The starting design is a 75-residue helical minibinder set against the TPR domain-containing cytochrome c-type biogenesis protein H from Gammaproteobacteria. All structures and binding outcomes here are computed rather than measured.

Target: MGHEPQNTVRRPEPPQAVPEEMLMSASELNQKRIKEIQDKLREDTQNGELWYALGNAYMYSSEFENAGTAFLYALRLAPEPQSNIYSAMATASYYQEKQHFTPQSQAWLEQALALDKNNISALMLLASDYFLSARYQRAIDTWQQVLDTERTDLDRVEIINAINRAKAFI

Starting design: MTIEEFEKKAEELLEELKAEAPNYTKEEFREVAWDKADELLDQVNESDYSKKEGNSMFIKIIAAVIMAIDAYDEQ

The binder docks mainly through its second and third helices. On helix 2, Trp34 rests against the target's Thr45 and Tyr73, while Asp38, Leu41 and Asp42 surround the target's Arg42. On helix 3, Phe58, Ile59, Ile62 and Ile66 line a surface that includes the target's Trp51, Tyr58 and Tyr73. The binder's Glu46 and Asp70 form salt bridges with the target's Lys35 and Arg76, respectively.

Each variant alters the running best, initially this design, and is compared with it.

## Positions 41 and 58

How do leucine 41 to tryptophan and phenylalanine 58 to histidine rate together?

Prediction: Very harmful, most likely. Leu41 touches the target's Arg42, and Phe58 nestles among the target's Gln38, Arg42, Trp51 and Leu54. The variant cannot be placed reliably, so neither added bulk nor a more polar ring can be singled out.

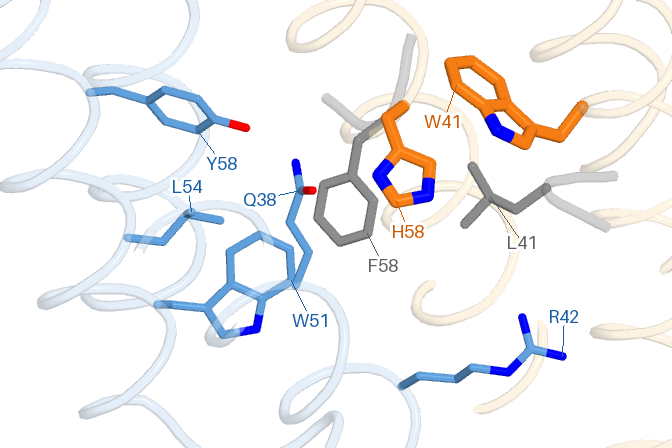
Leucine 41 to tryptophan and phenylalanine 58 to histidine near the target's Arg42 and Trp51, with old side chains gray, new ones orange and target residues blue. In every panel, a dashed line is a polar contact in that particular model; the text goes by what most predictions agree on, which may be fewer bonds.

## Position 58

How does phenylalanine 58 to tyrosine change binding?

Prediction: It erodes binding severely. No dependable docked structure emerges. The only addition is a hydroxyl, which suggests that the site beside the target's Trp51 and Leu54 has little tolerance for extra length or polarity.

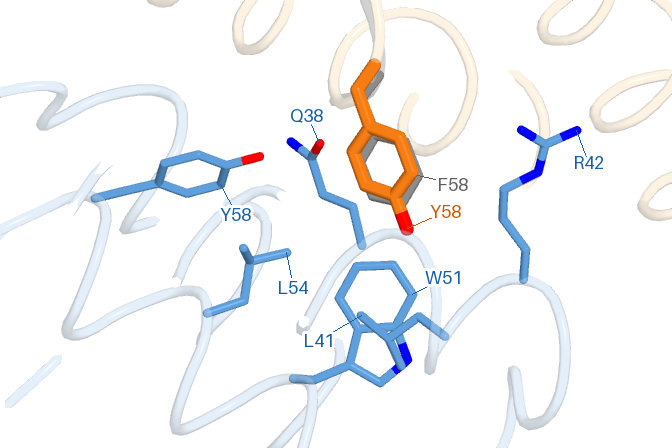
Phenylalanine 58 to tyrosine among the target's Gln38, Arg42, Trp51 and Leu54.

## Position 51

Should lysine 51 to aspartate go into affinity maturation?

Prediction: Yes; it seems to boost binding. Both side chains lie against the target's Gln31 from helix 3, so the contacts leave the gain unexplained. A negative charge may suit the neighborhood of the target's Lys35. Asp51 joins the running best.

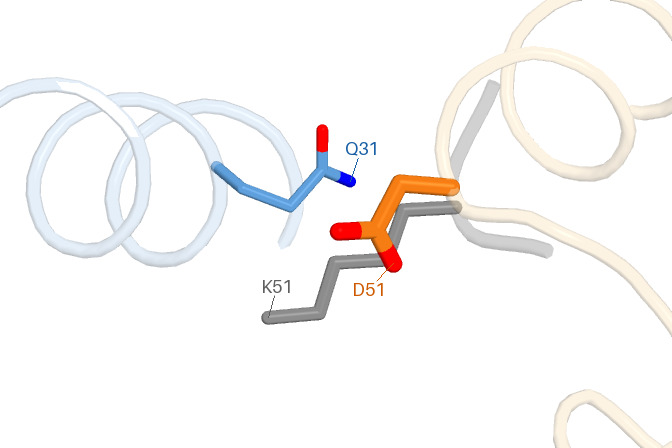
Lysine 51 to aspartate beside the target's Gln31.

## Positions 34 and 55

Would tryptophan 34 to phenylalanine with asparagine 55 to aspartate improve on the running best?

Prediction: No, a setback. Phe34 still touches the target's Thr45. Asp55 keeps hydrogen bonds to the target's Gln31 and Gln38, but loses the one to Glu63 and puts a negative charge beside that acid. Repulsion is plausible, though untested alone. The binder's Glu46 also loses its salt bridge.

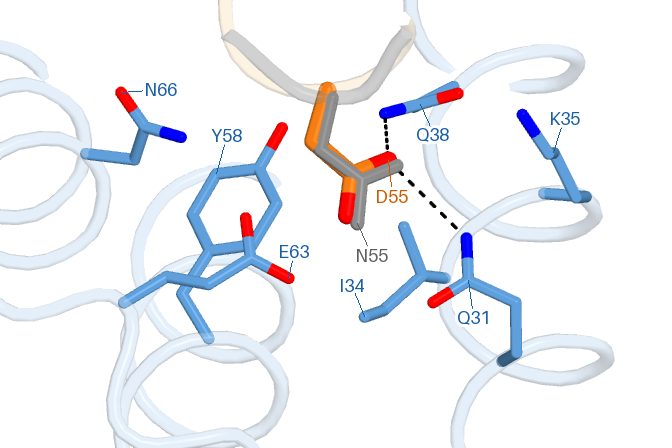
Asparagine 55 to aspartate near the target's Gln31, Gln38 and Glu63.

## Positions 41 and 42

Do leucine 41 to glutamate and aspartate 42 to tyrosine improve or worsen binding?

Prediction: They worsen it greatly. Glu41 gains a salt bridge to the target's Arg42, but Tyr42 gives one up and finds no lasting partner. The binder's Asp38 loses its backbone hydrogen bond, and Glu46 its salt bridge. The new charge pair apparently cannot offset the disruption.

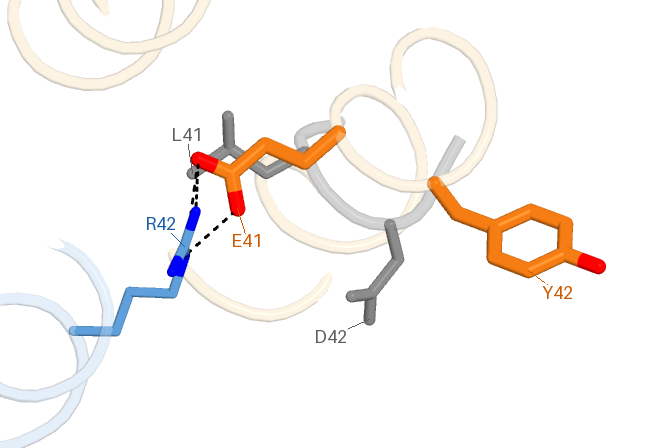
Leucine 41 to glutamate and aspartate 42 to tyrosine around the target's Arg42.

## Position 30

With arginine 30 to serine, is binding better or worse?

Prediction: Neither; it is about the same. Arg30, on helix 2, leans on the target's Gln46, a contact the short serine drops. That contact seems to contribute little, and Arg30 stays.

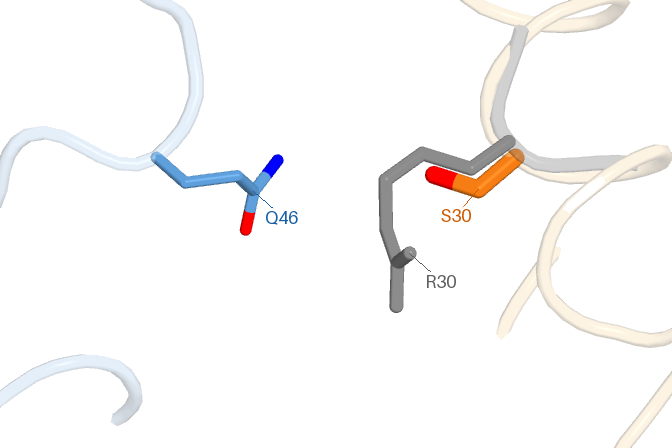
Arginine 30 to serine near the target's Gln46.

## Positions 41 and 58 again

How do leucine 41 to alanine and phenylalanine 58 to leucine rate?

Prediction: Strongly harmful, most likely. Both shrink side chains that meet the target's Arg42, and the aromatic ring against the target's Trp51 disappears. Poorer packing is a reasonable guess, but the variant's placement is too uncertain to show it.

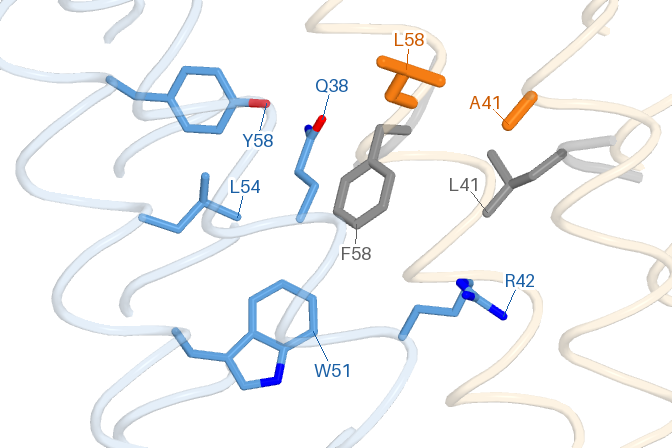
Leucine 41 to alanine and phenylalanine 58 to leucine near the target's Arg42 and Trp51.

## Positions 56 and 69

What do serine 56 to asparagine and isoleucine 69 to leucine do to binding?

Prediction: They boost it. Asn56 preserves serine's hydrogen bond to the target's Asn66. Leu69 grazes the target's Tyr73 and Arg76, where isoleucine has no stable contact, and the binder's Ile62 now meets the target's Thr69. Helix 3 may sit more snugly, though neither substitution earns sole credit. Both enter the running best.

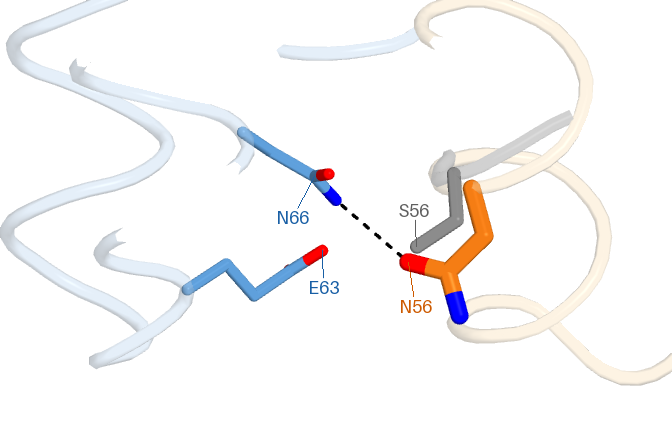
Serine 56 to asparagine near the target's Glu63 and Asn66.

## Positions 55 and 66

Should asparagine 55 to histidine and isoleucine 66 to histidine be carried forward?

Prediction: No; they seem to undermine binding badly. His55 hydrogen-bonds to the target's Gln31 and Glu63 and picks up Ile34, but loses the bond to Gln38. His66 still touches the target's Tyr73, now with a polar ring. The binder's Ile62 slips off the target's Thr69. Either histidine could be responsible.

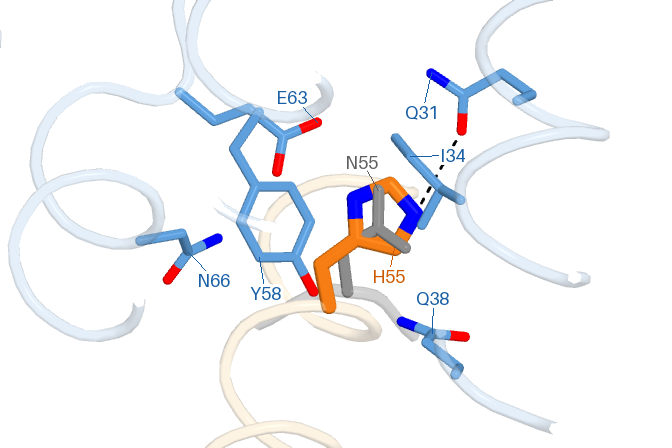
Asparagine 55 to histidine among the target's Gln31, Ile34, Gln38 and Glu63.

## Position 66

Would isoleucine 66 to phenylalanine improve on the running best?

Prediction: No, it is a lateral change. The ring keeps the target's Tyr73 and reaches Arg76, and the binder's Ile62 also meets that tyrosine. However, the binder's Trp34 loses its hold on the target's Trp51 and Tyr73. Gains and losses seem to cancel, and Ile66 stays.

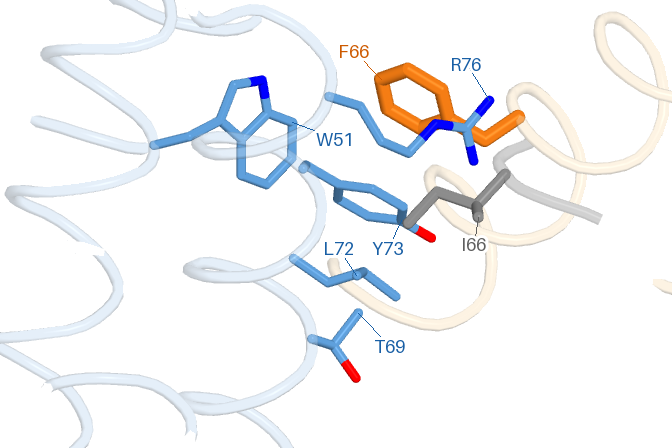
Isoleucine 66 to phenylalanine near the target's Tyr73 and Arg76.

## Positions 55 and 62

Do asparagine 55 to isoleucine and isoleucine 62 to phenylalanine help or hurt binding?

Prediction: They hurt it severely. No trustworthy binding mode is found. Isoleucine cannot supply asparagine's side-chain hydrogen bonds, and phenylalanine may crowd the space Ile62 fills beside the target's Trp51 and Thr69. Their effects cannot be separated.

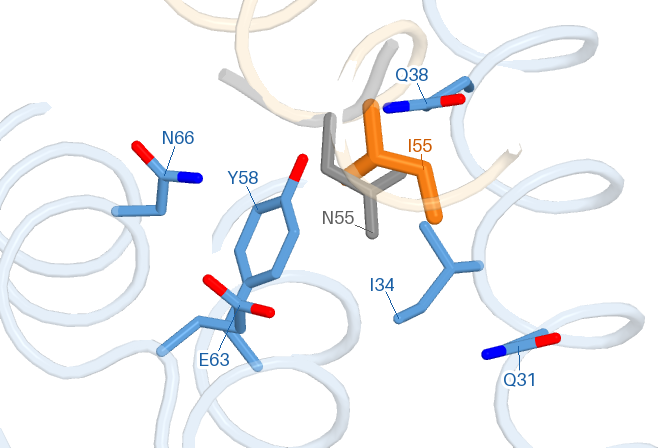
Asparagine 55 to isoleucine near the target's Gln31, Gln38 and Glu63.

## Positions 41 and 70

Is a variant with leucine 41 to asparagine and aspartate 70 to glutamate better or worse?

Prediction: Much worse; binding drops. Asn41 trades packing against the target's Arg42 for a hydrogen bond, while Glu70 retains the salt bridge to the target's Arg76. The binder's Arg30 and Trp34 both lose contacts. Leucine's nonpolar fit may matter, although the longer acid could contribute too.

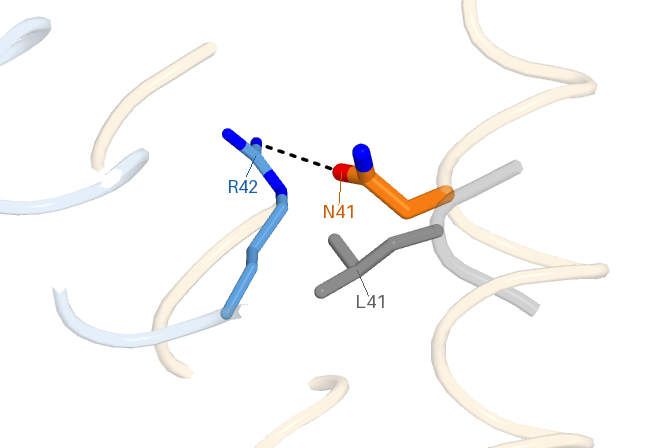
Leucine 41 to asparagine beside the target's Arg42.

## Positions 38 and 42

How do aspartate 38 to glutamate and aspartate 42 to asparagine rate?

Prediction: Harmful, most likely. Glu38 keeps the salt bridge to the target's Arg42 but loses the backbone hydrogen bond, and Asn42 offers only a hydrogen bond in place of a charge pair. The grip on the arginine probably loosens. The binder's Ile62 also leaves the target's Thr69.

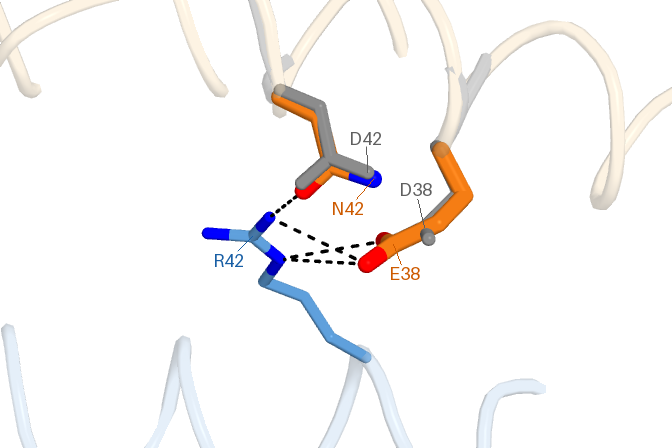
Aspartate 38 to glutamate and aspartate 42 to asparagine around the target's Arg42.

## Position 38

How does aspartate 38 to asparagine affect binding?

Prediction: It leaves binding about as is. Asn38 gives up the salt bridge but lies against the target's Arg42, hydrogen-bonding to its side chain and backbone. These bonds apparently compensate, even as the binder's Ile62 loses the target's Thr69. Asp38 stays.

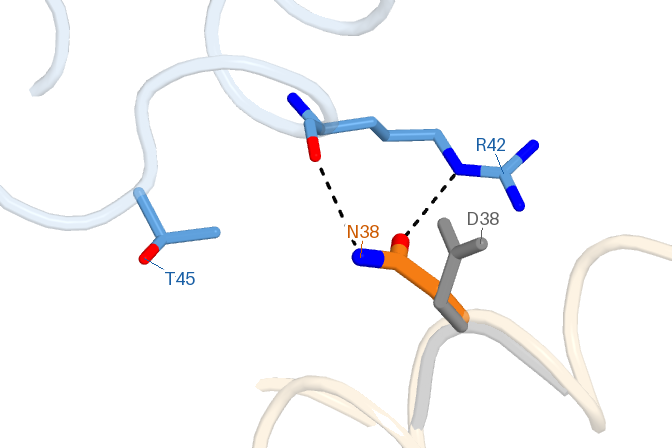
Aspartate 38 to asparagine near the target's Arg42 and Thr45.

## Position 22

Should proline 22 to glycine go into affinity maturation?

Prediction: Optional; binding seems unaffected. Neither residue engages the target from helix 1. Elsewhere, the binder's Leu69 settles against the target's Tyr73 and Arg76, while the binder's Lys26 approaches that like-charged arginine. Pro22 stays.

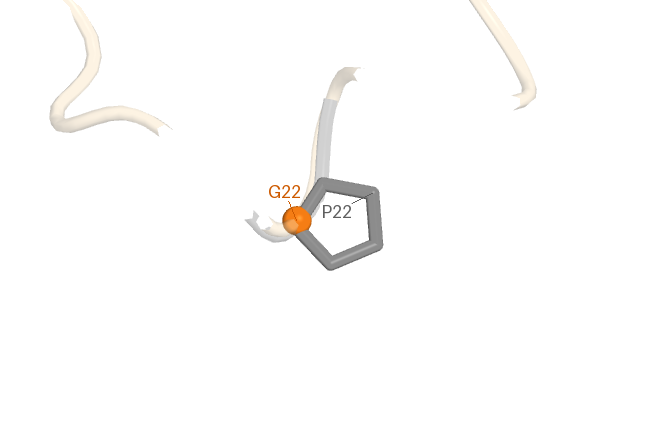
Proline 22 to glycine, with no target residue close enough to draw.

## Positions 34 and 52

Would tryptophan 34 to aspartate with lysine 52 to valine improve on the running best?

Prediction: No, a step back. Trp34 rests on the target's Thr45, Trp51 and Tyr73 and hydrogen-bonds to that tyrosine, whereas Asp34 only brushes Thr45. Position 52 makes glancing contact either way. The binder's Phe58 and Ile62 also lose the target's Trp51 and Thr69, respectively. The missing ring is the likelier cause, though it is not isolated.

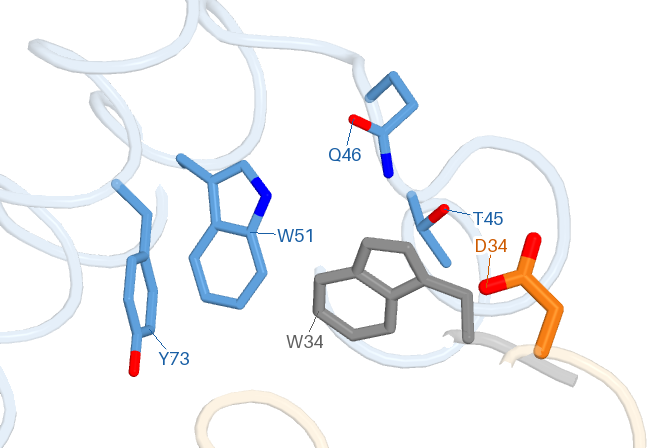
Tryptophan 34 to aspartate near the target's Thr45, Trp51 and Tyr73.

## Position 30 again

Does arginine 30 to lysine improve or worsen binding?

Prediction: Neither; it looks neutral. Lysine keeps the charge but lets go of the target's Gln46. As with serine, that contact appears dispensable. The running best is unchanged.

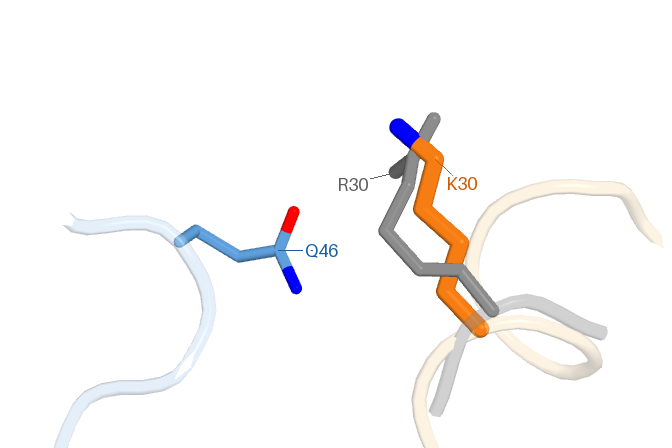
Arginine 30 to lysine near the target's Gln46.

## Positions 30 and 34

With arginine 30 to proline and tryptophan 34 to phenylalanine, is binding better or worse?

Prediction: Better; binding improves. Pro30 leaves the target's Gln46 and skims Tyr73. Phe34 keeps the packing on the target's Thr45, Trp51 and Tyr73 without tryptophan's hydrogen bond. The binder's Leu69 closes on the target's Tyr73 and Arg76, and the binder's Asp73 gains a salt bridge to that arginine.

The pair may let this end of the interface sit closer, and both are kept. The result also suggests that Asp55 was the liability in the earlier Phe34 variant, although the backgrounds differ.

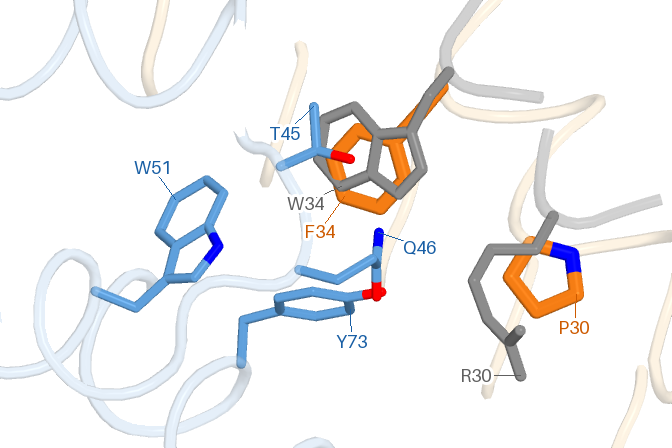
Arginine 30 to proline and tryptophan 34 to phenylalanine near the target's Thr45, Gln46, Trp51 and Tyr73.

## What the target wants

The overall best carries Pro30, Phe34, Asp51, Asn56 and Leu69. It is predicted to bind far better than the starting design, with a confidently modelled interface.

Final design: MTIEEFEKKAEELLEELKAEAPNYTKEEFPEVAFDKADELLDQVNESDYSDKEGNNMFIKIIAAVIMALDAYDEQ

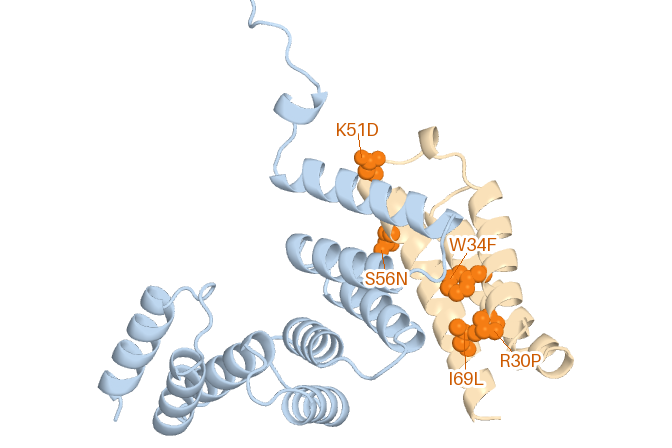
The final complex, with the target pale blue, the binder pale orange and side chains that differ from the start as orange spheres.

The predictions favor a nonpolar core against the target's Trp51, Tyr58, Thr69 and Tyr73: phenylalanine at binder position 58, an aromatic ring at 34, isoleucines at 59 and 62, isoleucine or phenylalanine at 66, and leucine at 69.

Around it, they favor acids facing the target's basic residues: Asp42 at Arg42, Glu46 at Lys35, and Asp70 and Asp73 at Arg76. Binder position 38 accepts aspartate or asparagine, and 51 prefers aspartate to lysine. Asparagines at 55 and 56 supply hydrogen bonds to the target's Gln31 and Asn66, while positions 22 and 30 look permissive.

The clearest thing to avoid is replacing the binder's Phe58, even with tyrosine. The predictions also discourage replacing Leu41, Asp42 or Asn55, or stripping the ring from position 34, though that evidence comes entirely from paired substitutions.